Shaping a nanobody interface against RimM

A loop phenylalanine, accompanied by aromatic residues from a nearby strand and helix, marks the site studied here on ribosome maturation factor RimM from Terriglobia. The binder is a nanobody (VHH), and each candidate is made by mutating the best design so far. All structures and effects on binding are predicted by computation, and none is measured in an experiment.

The target sequence is: MPEPGWIVLAQVERSRGRRGEVLARNYTAGPQRFQGLTVTLFPGQVERRVESAWDHDGRLVLKLEGVDSISAAEQLRGCEVCVPKQARIPAGEGEYFYSDLVGFELTDFESGEQIGVVDGWSETGGPVLLEAGEVLVPFAASIIRDIDAAARRIRVTLPEGLRELNQ

The starting nanobody sequence is: EVQLVESGGGLVQTGDSLRLSCAASGSISSSDEMAWFRQAPGKQRELVARVLSPIMKLYADFAKVRFTISRDTAKQTVYLQMSSLRPEDTAVYYCAVRKDGREYWGQGTQVTVSS

Computed backbone of the complex, before any changes:
């Protein structure tokens, strides 16, 4: 069993196929959480990159780098597939995690003017607020126009007066 | 006016999965925000996940791996799928809707995860 500080994403049940794929119980929201992820297998604390992951009839199939035969895959039976608690986890289309937004540039959607860089968030009471220095931007559908994860940019439309209230 | 009824809570074992449902009565649209919050004994209420638009979801960091929020707009229902539950997930889970600047809350459903 992994120590505190690890998150269990899946548990290997058996080998699947001649290429060394494994069938696993999935503890995550879906196979998209595994794409390109480097995981740590317990017991043994062995690191492996996930080459591919997909759903087969409600079960997770993983192809792990370096696990290329039925024999190698069978050695993983019962292993837990884990990441460190602080690991960045792949999000699906349209899904966002608060901590992953830290460092994103906030810009005005219409003008392109930089408003700030996200350095935190507030969850107390009303809507979630992105924090960028002294600026507070509600993370709400009426304000967030676009999130470009590759460019690490969030484009927003602030209601008239909202920027002044933050100053 | 919106009324919210949560269901699906209960007592489960560590490692179990649980699906919470929240049905809204009254008029809500696909652009109204729906969310799940939780409050453990002696702790402040915290966001679990929020659906902000038809295609935009936001998760708290503790939920990012194990929990999934989804919405069925036709049924005016929001779901929280919780996997690999742990004792620290024990809390009252509340559904919320934000419509026209107002927040509406359900009465909550208890989730208890035993070791």
């Amino acid at each position: 069993m992994p120590e505190p500080g690890w998150i269990v994403l899946a548990q290997v049940e058996r080998s699947r196929g001649r290429r060394g794929e494994v069938l696993a119980r999935n503890y995550t929201a879906g196979p998209q959480r595994f794409q390109g992820l480097t995981v740590t297998l317990f017991p043994g604390q062995v690191e492996r990159r996930v080459e591919s992951a997909w759903d087969h009839d409600g079960r997770l199939v993983l192809k792990l780098e370096g696990v290329d035969s039925i024999s190698a895959a069978e050695q993983l039976r019962g292993c837990e597939v884990c990441v460190p608690k602080q690991a960045r986890i792949p999000a699906g289309e349209g899904e966002y995690f608060y901590s992953d937004l830290v460092g994103f540039e906030l810009t005005d959607f219409e003008s392109g003017e930089q408003i700030g860089v996200v350095d935190g968030w507030s969850e107390t009471g009303g809507p979630v607020l992105l924090e960028a220095g002294e600026v507070l931007v509600p993370f709400a559908a009426s304000i967030i126009r676009d999130i470009d994860a590759a460019a690490r940019r969030i484009r927003v439309t602030l209601p008239e007066g909202l920027r002044e209230l933050n100053q | 006016e919106v009324q919210l009824v949560e269901s699906g809570g209960g007592l489960v074992q560590t490692g179990d999965s649980l699906r919470l449902s929240c049905a809204a009565s009254g008029s809500i649209s696909s652009s109204d925000e729906m969310a799940w919050f939780r409050q453990a004994p002696g702790k402040q209420r915290e966001l679990v996940a929020r659906v902000l638009s038809p295609i935009m979801k936001l998760y708290a960091d503790f939920a990012k791996v194990r929990f999934t929020i989804s919405r069925d707009t036709a049924k005016q229902t929001v779901y929280l799928q919780m996997s690999s539950l742990r004792p620290e997930d024990t809390a009252v889970y509340y559904c919320a809707v934000r419509k026209d600047g107002r927040e509406y809350w359900g009465q909550g459903t208890q989730v208890t995860v035993s070791s």

Numbering runs sequentially along each chain and follows no antibody scheme. In the starting model, K57 and Y59 of the nanobody's CDR2 pair their backbone with target G94, Y96 and Y98, while nanobody L52 and L58 lie against the loop phenylalanine, F139. The framework extends the interface, with L47 on target Y98, D61 hydrogen-bonded to target S99, and V65 against target T28 and I89.

The first candidate carries L52Y, replacing a CDR2 leucine that rests on target F139 and A140. Predicted binding is essentially unchanged, and the leucine stays. The tyrosine keeps those contacts, reaches target A141 and hydrogen-bonds to the F139 backbone. Losses elsewhere, including the contact of nanobody M56 with target I144, may offset these gains.

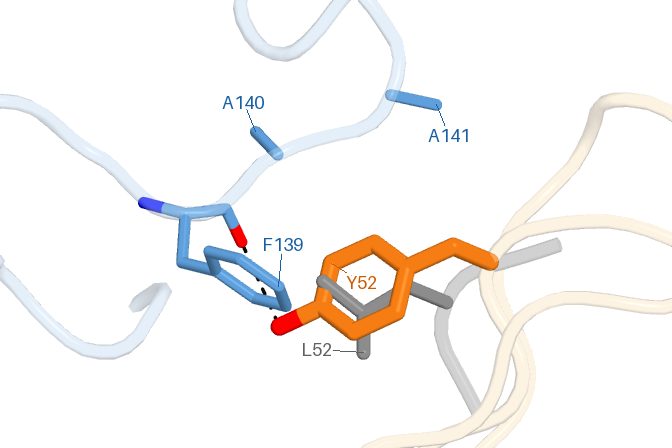
L52Y is shown with target F139, A140 and A141, with the old side chain gray, the new one orange and target residues blue. These views use one predicted model apiece and draw its polar contacts as dashes; the text follows the consensus of the predictions, so the two can differ.

L52E puts an acid in place of the same leucine, beside target F139 and A140. This mutation is predicted to impair binding and is set aside. The model cannot place the nanobody reliably, so no new contacts can be described. A plausible cost is stripping water from a carboxylate next to nonpolar side chains that cannot compensate for it.

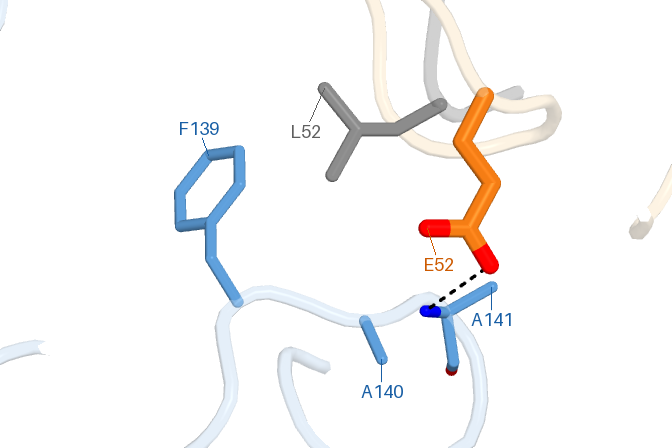
L52E is shown with target F139, A140 and A141.

L58V shortens the CDR2 leucine that sits among target Y96, Y98, V128 and F139. Predicted binding stays about the same, so the starting design is retained. Valine no longer reaches V128 but still meets the aromatic residues, and nanobody M56 gains contact with target I147. A smaller aliphatic group apparently supplies most of the packing needed here.

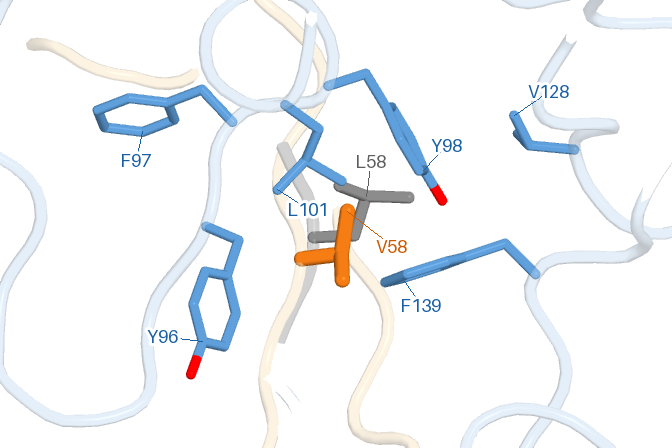
L58V is shown among target Y96, Y98, V128 and F139.

The next candidate combines S53K and K57R in CDR2. Nanobody S53 only grazes target A141, and K57 engages target G94 and Y96 through its backbone. Predicted binding is improved, and this becomes the best design so far. K53 lies against A141 and hydrogen-bonds to its backbone. R57 preserves the backbone pairing, adds a hydrogen bond to the target E93 backbone, and rests on target E95 with a salt bridge. Nanobody L58 meanwhile loses touch with target V128. The long basic side chains probably help by reaching additional polar partners, but neither mutation can be credited separately.

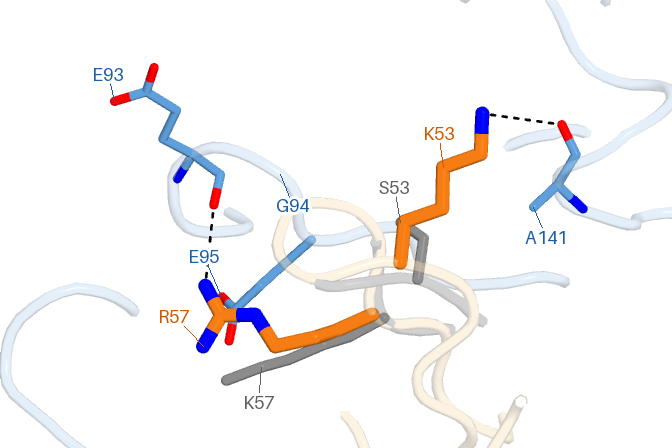
S53K and K57R are shown with target E93, G94, E95 and A141.

In CDR1, E33V replaces a glutamate that makes only marginal contact with target A140 and A141. Predicted binding is reduced, and the glutamate is kept. No dependable complex emerges, and the sparse original contacts do not explain the loss. The acid may have a polar role, at the interface or within the nanobody, that valine cannot fill.

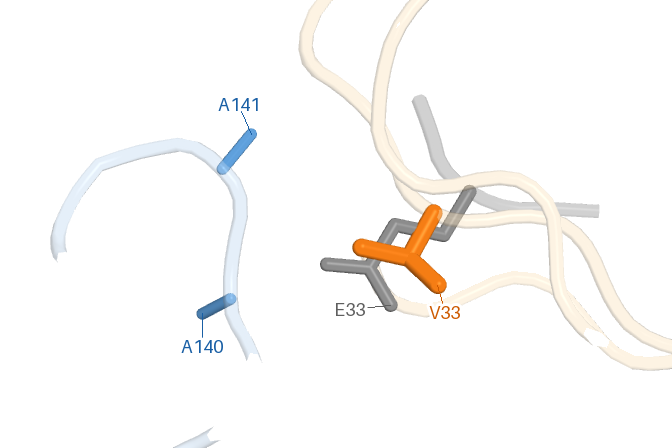
E33V is shown beside target A140 and A141.

L58W introduces an indole where the leucine now touches target Y98 and F139. The mutation is predicted to impair binding severely and is discarded. The bound arrangement becomes uncertain. Because position 58 lies within the segment that pairs with the target backbone, a bulky ring could plausibly push the chains apart.

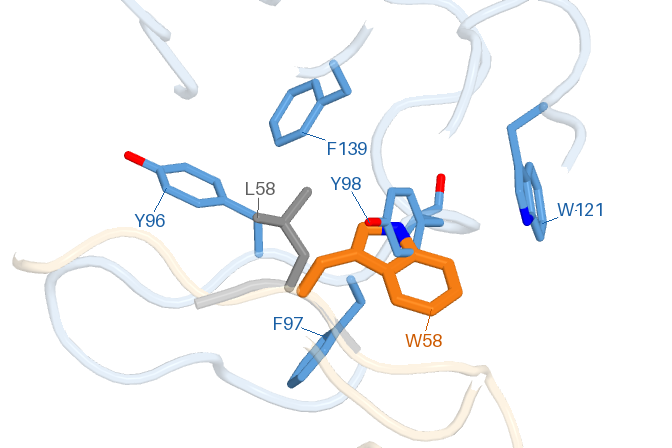
L58W is laid onto the earlier design's pose, with target Y96, Y98, W121 and F139.

K53R exchanges basic residues where the nanobody lysine contacts target A141 and bonds to its backbone. There is little change in predicted binding, and K53 remains. Arginine hydrogen-bonds to the backbone of target A141 and I144, but also brings its positive charge near target R145. Repulsion may cancel the benefit of the added bonding.

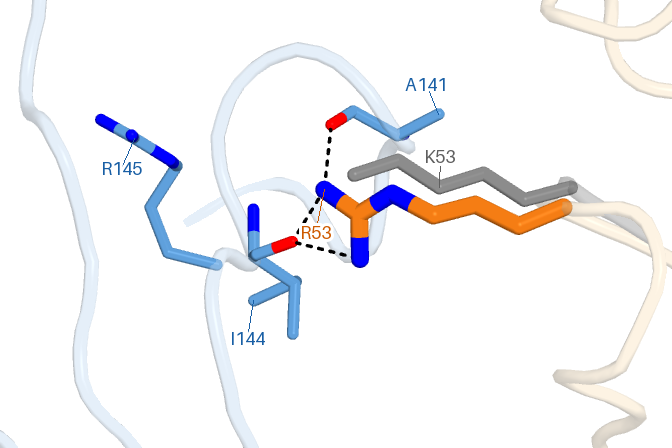
K53R is shown with target A141, I144 and R145.

Y59L replaces a CDR2 tyrosine that lies on target E95 and F97, hydrogen-bonds to E95, and pairs its backbone with target Y96 and Y98. Predicted binding is greatly improved, and the mutation is carried forward. Leucine retains the packing and the backbone bond to Y96, while giving up the bonds to E95 and Y98. Framework T68 now touches target A29 and hydrogen-bonds to E95. The smaller side chain may let the framework settle closer, which would show how a mutation can shed hydrogen bonds locally and still benefit the wider interface.

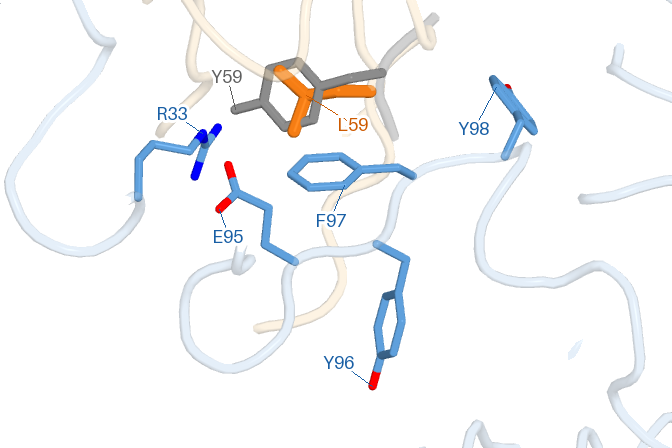
Y59L is shown with target R33, E95, Y96, F97 and Y98.

I55Q places a polar amide at a CDR2 position where isoleucine just brushes target G94. The mutation is predicted to improve binding and joins the best design so far. Glutamine makes only glancing contact with target G94 and Y96, so the contacts do not account for the gain. A polar residue may simply be better suited to this edge of the interface.

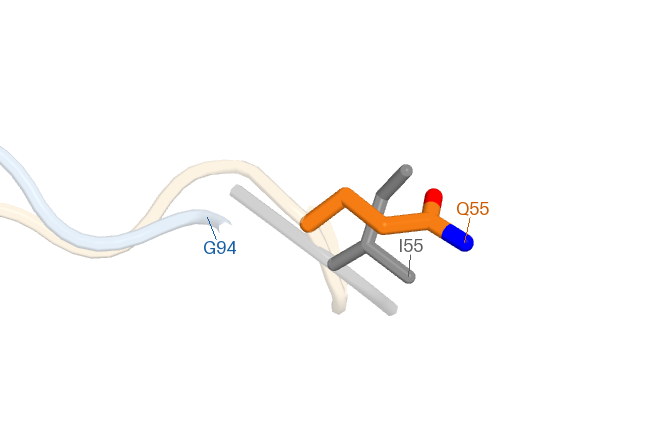
I55Q is shown beside target G94.

E33D shortens the CDR1 glutamate, which in the current model rests on target A141 and hydrogen-bonds to its backbone. Predicted binding is effectively unchanged, and E33 stays. Aspartate preserves both interactions and also touches target A140. Elsewhere, nanobody F37 and R50 reach target G125 and G126, while K53 loses its packing against A141. Either acid appears able to serve as the backbone's polar partner.

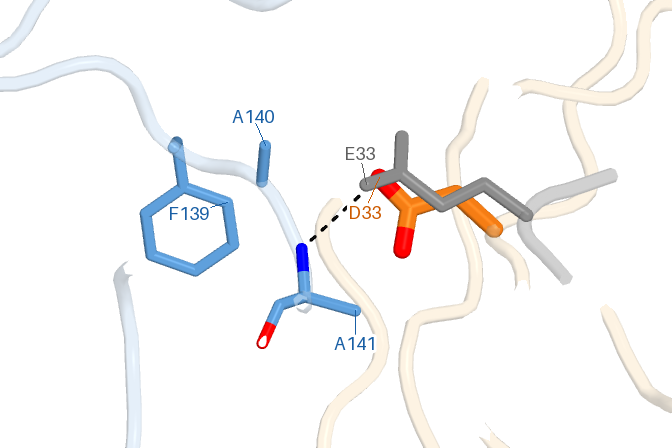
E33D is shown with target F139, A140 and A141.

L52F puts a phenyl ring in place of the leucine that now spans target F139, A140 and A141. Predicted binding is reduced, so the candidate is dropped. The ring keeps those contacts and extends to target I144, but nanobody M56 loses target I144 and D146, and K53 no longer rests on A141. The larger residue may gain its contact at its neighbours' expense. Tyrosine also separated M56 from I144 in the starting design, where its added hydrogen bond may have compensated.

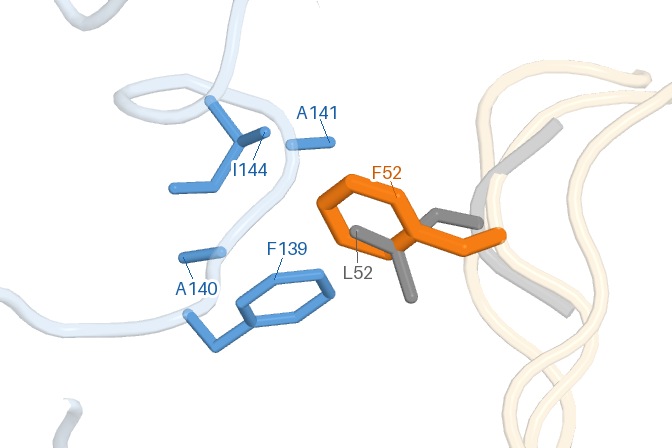
L52F is shown with target F139, A140, A141 and I144.

L58P substitutes proline for the leucine now lying against target Y96, Y98 and F139. A large reduction in predicted binding follows, and leucine is retained. The model finds no trustworthy placement for this candidate. Proline restricts the backbone and lacks an amide hydrogen, so it probably distorts the paired segment as well as removing the leucine's packing.

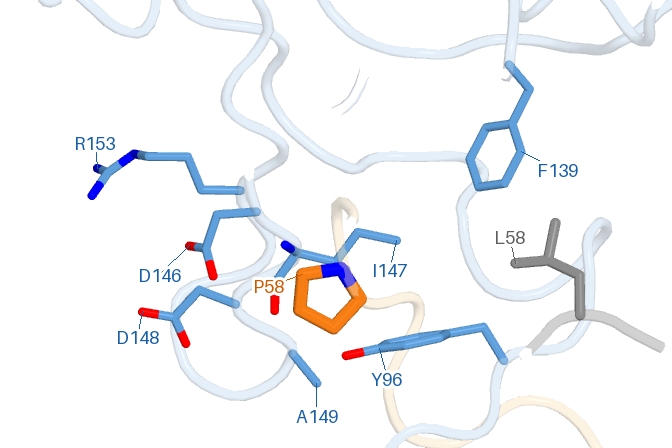
L58P is laid onto the earlier design's pose, with target Y96, F139, D146 and I147.

L58Y offers target Y96, Y98 and F139 an aromatic partner in place of that leucine. It is predicted to impair binding strongly and is not adopted. Its contacts cannot be assigned with confidence. An aromatic patch does not necessarily have room for another ring, and tyrosine may be too long and rigid for a space that accepts leucine or valine.

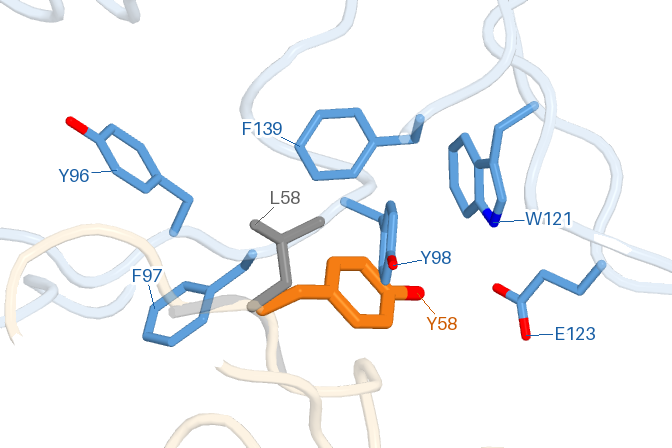
L58Y is laid onto the earlier design's pose, with target Y96, Y98, W121 and F139.

E33W replaces the CDR1 glutamate bonded to the target A141 backbone with a large aromatic residue. Predicted binding is sharply reduced, and the best design so far stands. The nanobody shifts on the target, and the tryptophan lies against target I147. Nanobody K53 loses its interactions with target A141 and I144, and M56 parts from I147. Loss of the acid, shared with E33V, is probably compounded by the bulk of the indole.

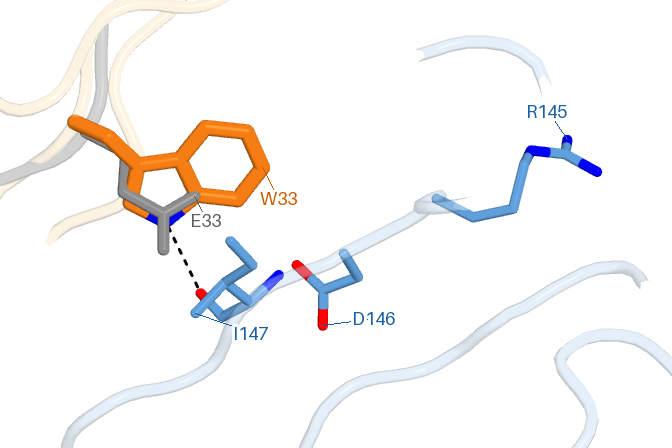
E33W is shown with target R145, D146 and I147, with the old binder laid onto the new pose.

L58W is now tried in the design containing Q55 and L59, where the leucine contacts target Y96, Y98 and F139. Once again predicted binding is greatly reduced, and the mutation is rejected. No reliable binding geometry is obtained. The neighbouring mutations apparently have not made room for an indole.

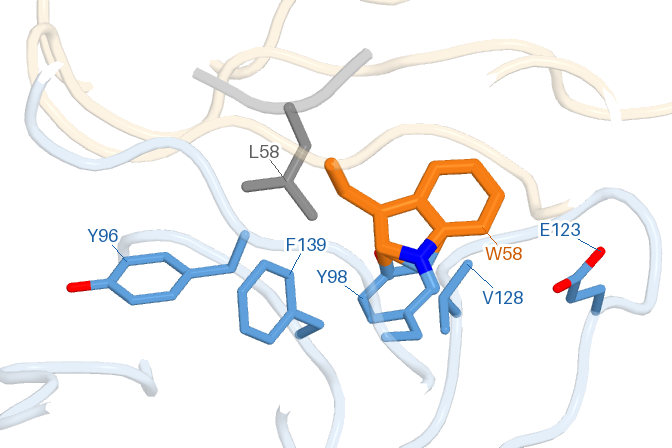
L58W is shown with target Y96, Y98, E123, V128 and F139.

Another candidate pairs L52Y with L58K. Both leucines touch target F139, with L52 also on target A140 and A141, and L58 on target Y96 and Y98. Together the mutations are predicted to impair binding severely, and neither is kept. The complex is too uncertain to interpret. Since L52Y alone was tolerated earlier, placing a charge among the aromatic rings is the likelier cause, although L58K is not tested by itself.

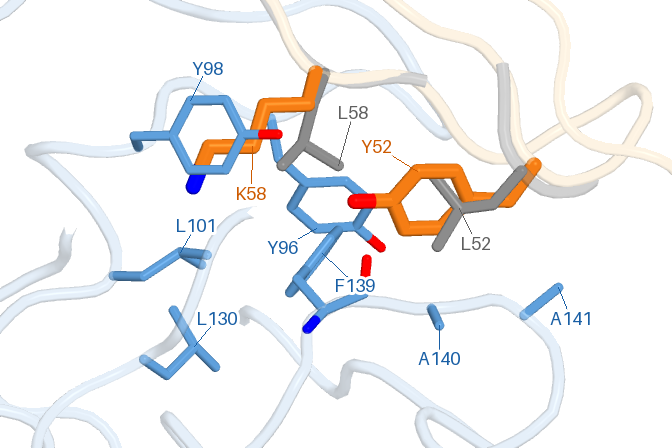
L52Y and L58K are laid onto the earlier design's pose, with target Y96, Y98, F139, A140 and A141.

M56I introduces a branched side chain where the CDR2 methionine lies along target I144, D146 and I147. Predicted binding is about the same, and methionine stays. Isoleucine keeps D146 and I147 and trades I144 for target Y96 and F139, while nanobody K53 loses its packing on target A141. The mutation seems to redistribute hydrophobic contact without a net benefit.

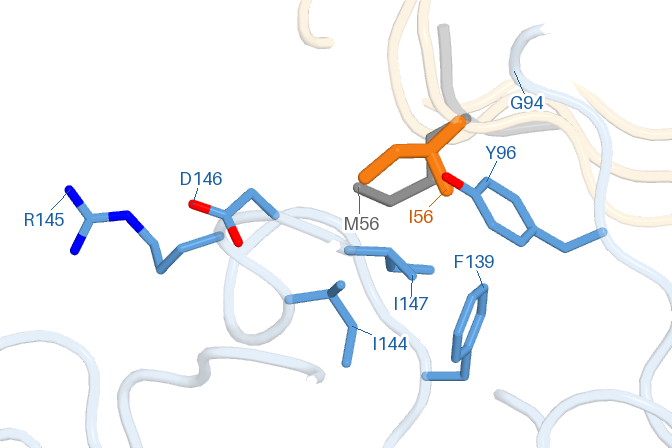
M56I is shown with target Y96, F139, I144, D146 and I147.

The best design overall carries S53K, I55Q, K57R and Y59L, all in CDR2. Its predicted binding is greatly improved over the start, and its interface is modelled with confidence.

Its sequence is: EVQLVESGGGLVQTGDSLRLSCAASGSISSSDEMAWFRQAPGKQRELVARVLKPQMRLLADFAKVRFTISRDTAKQTVYLQMSSLRPEDTAVYYCAVRKDGREYWGQGTQVTVSS

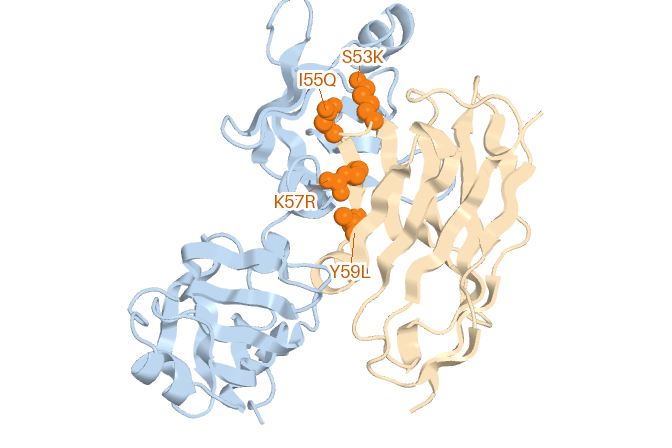
The whole final complex is shown with the target pale blue, the binder pale orange and the side chains that differ from the start as orange spheres.

The predictions favor a binder whose CDR2 pairs its backbone with target G94 and Y96 and presents modest aliphatic side chains to the surrounding aromatic residues. Binder position 58 suits leucine or valine against target Y96, Y98 and F139. Position 59 does much better with leucine than tyrosine over target E95 and F97. Leucine serves at 52, with tyrosine tolerated in the starting design, and either methionine or isoleucine serves at 56 near target I147. Framework residues, including L47, D61, K64, V65 and T68, complete the modelled interface, though their preferences are untested.

Around this core, the predictions favor an acid at binder position 33 near the target A141 backbone, glutamine over isoleucine at 55, and lysine or arginine at 53 together with arginine at 57 beside target E93 and E95. They argue against valine or tryptophan at 33, glutamate or phenylalanine at 52, and especially tryptophan, tyrosine, proline and probably lysine at 58.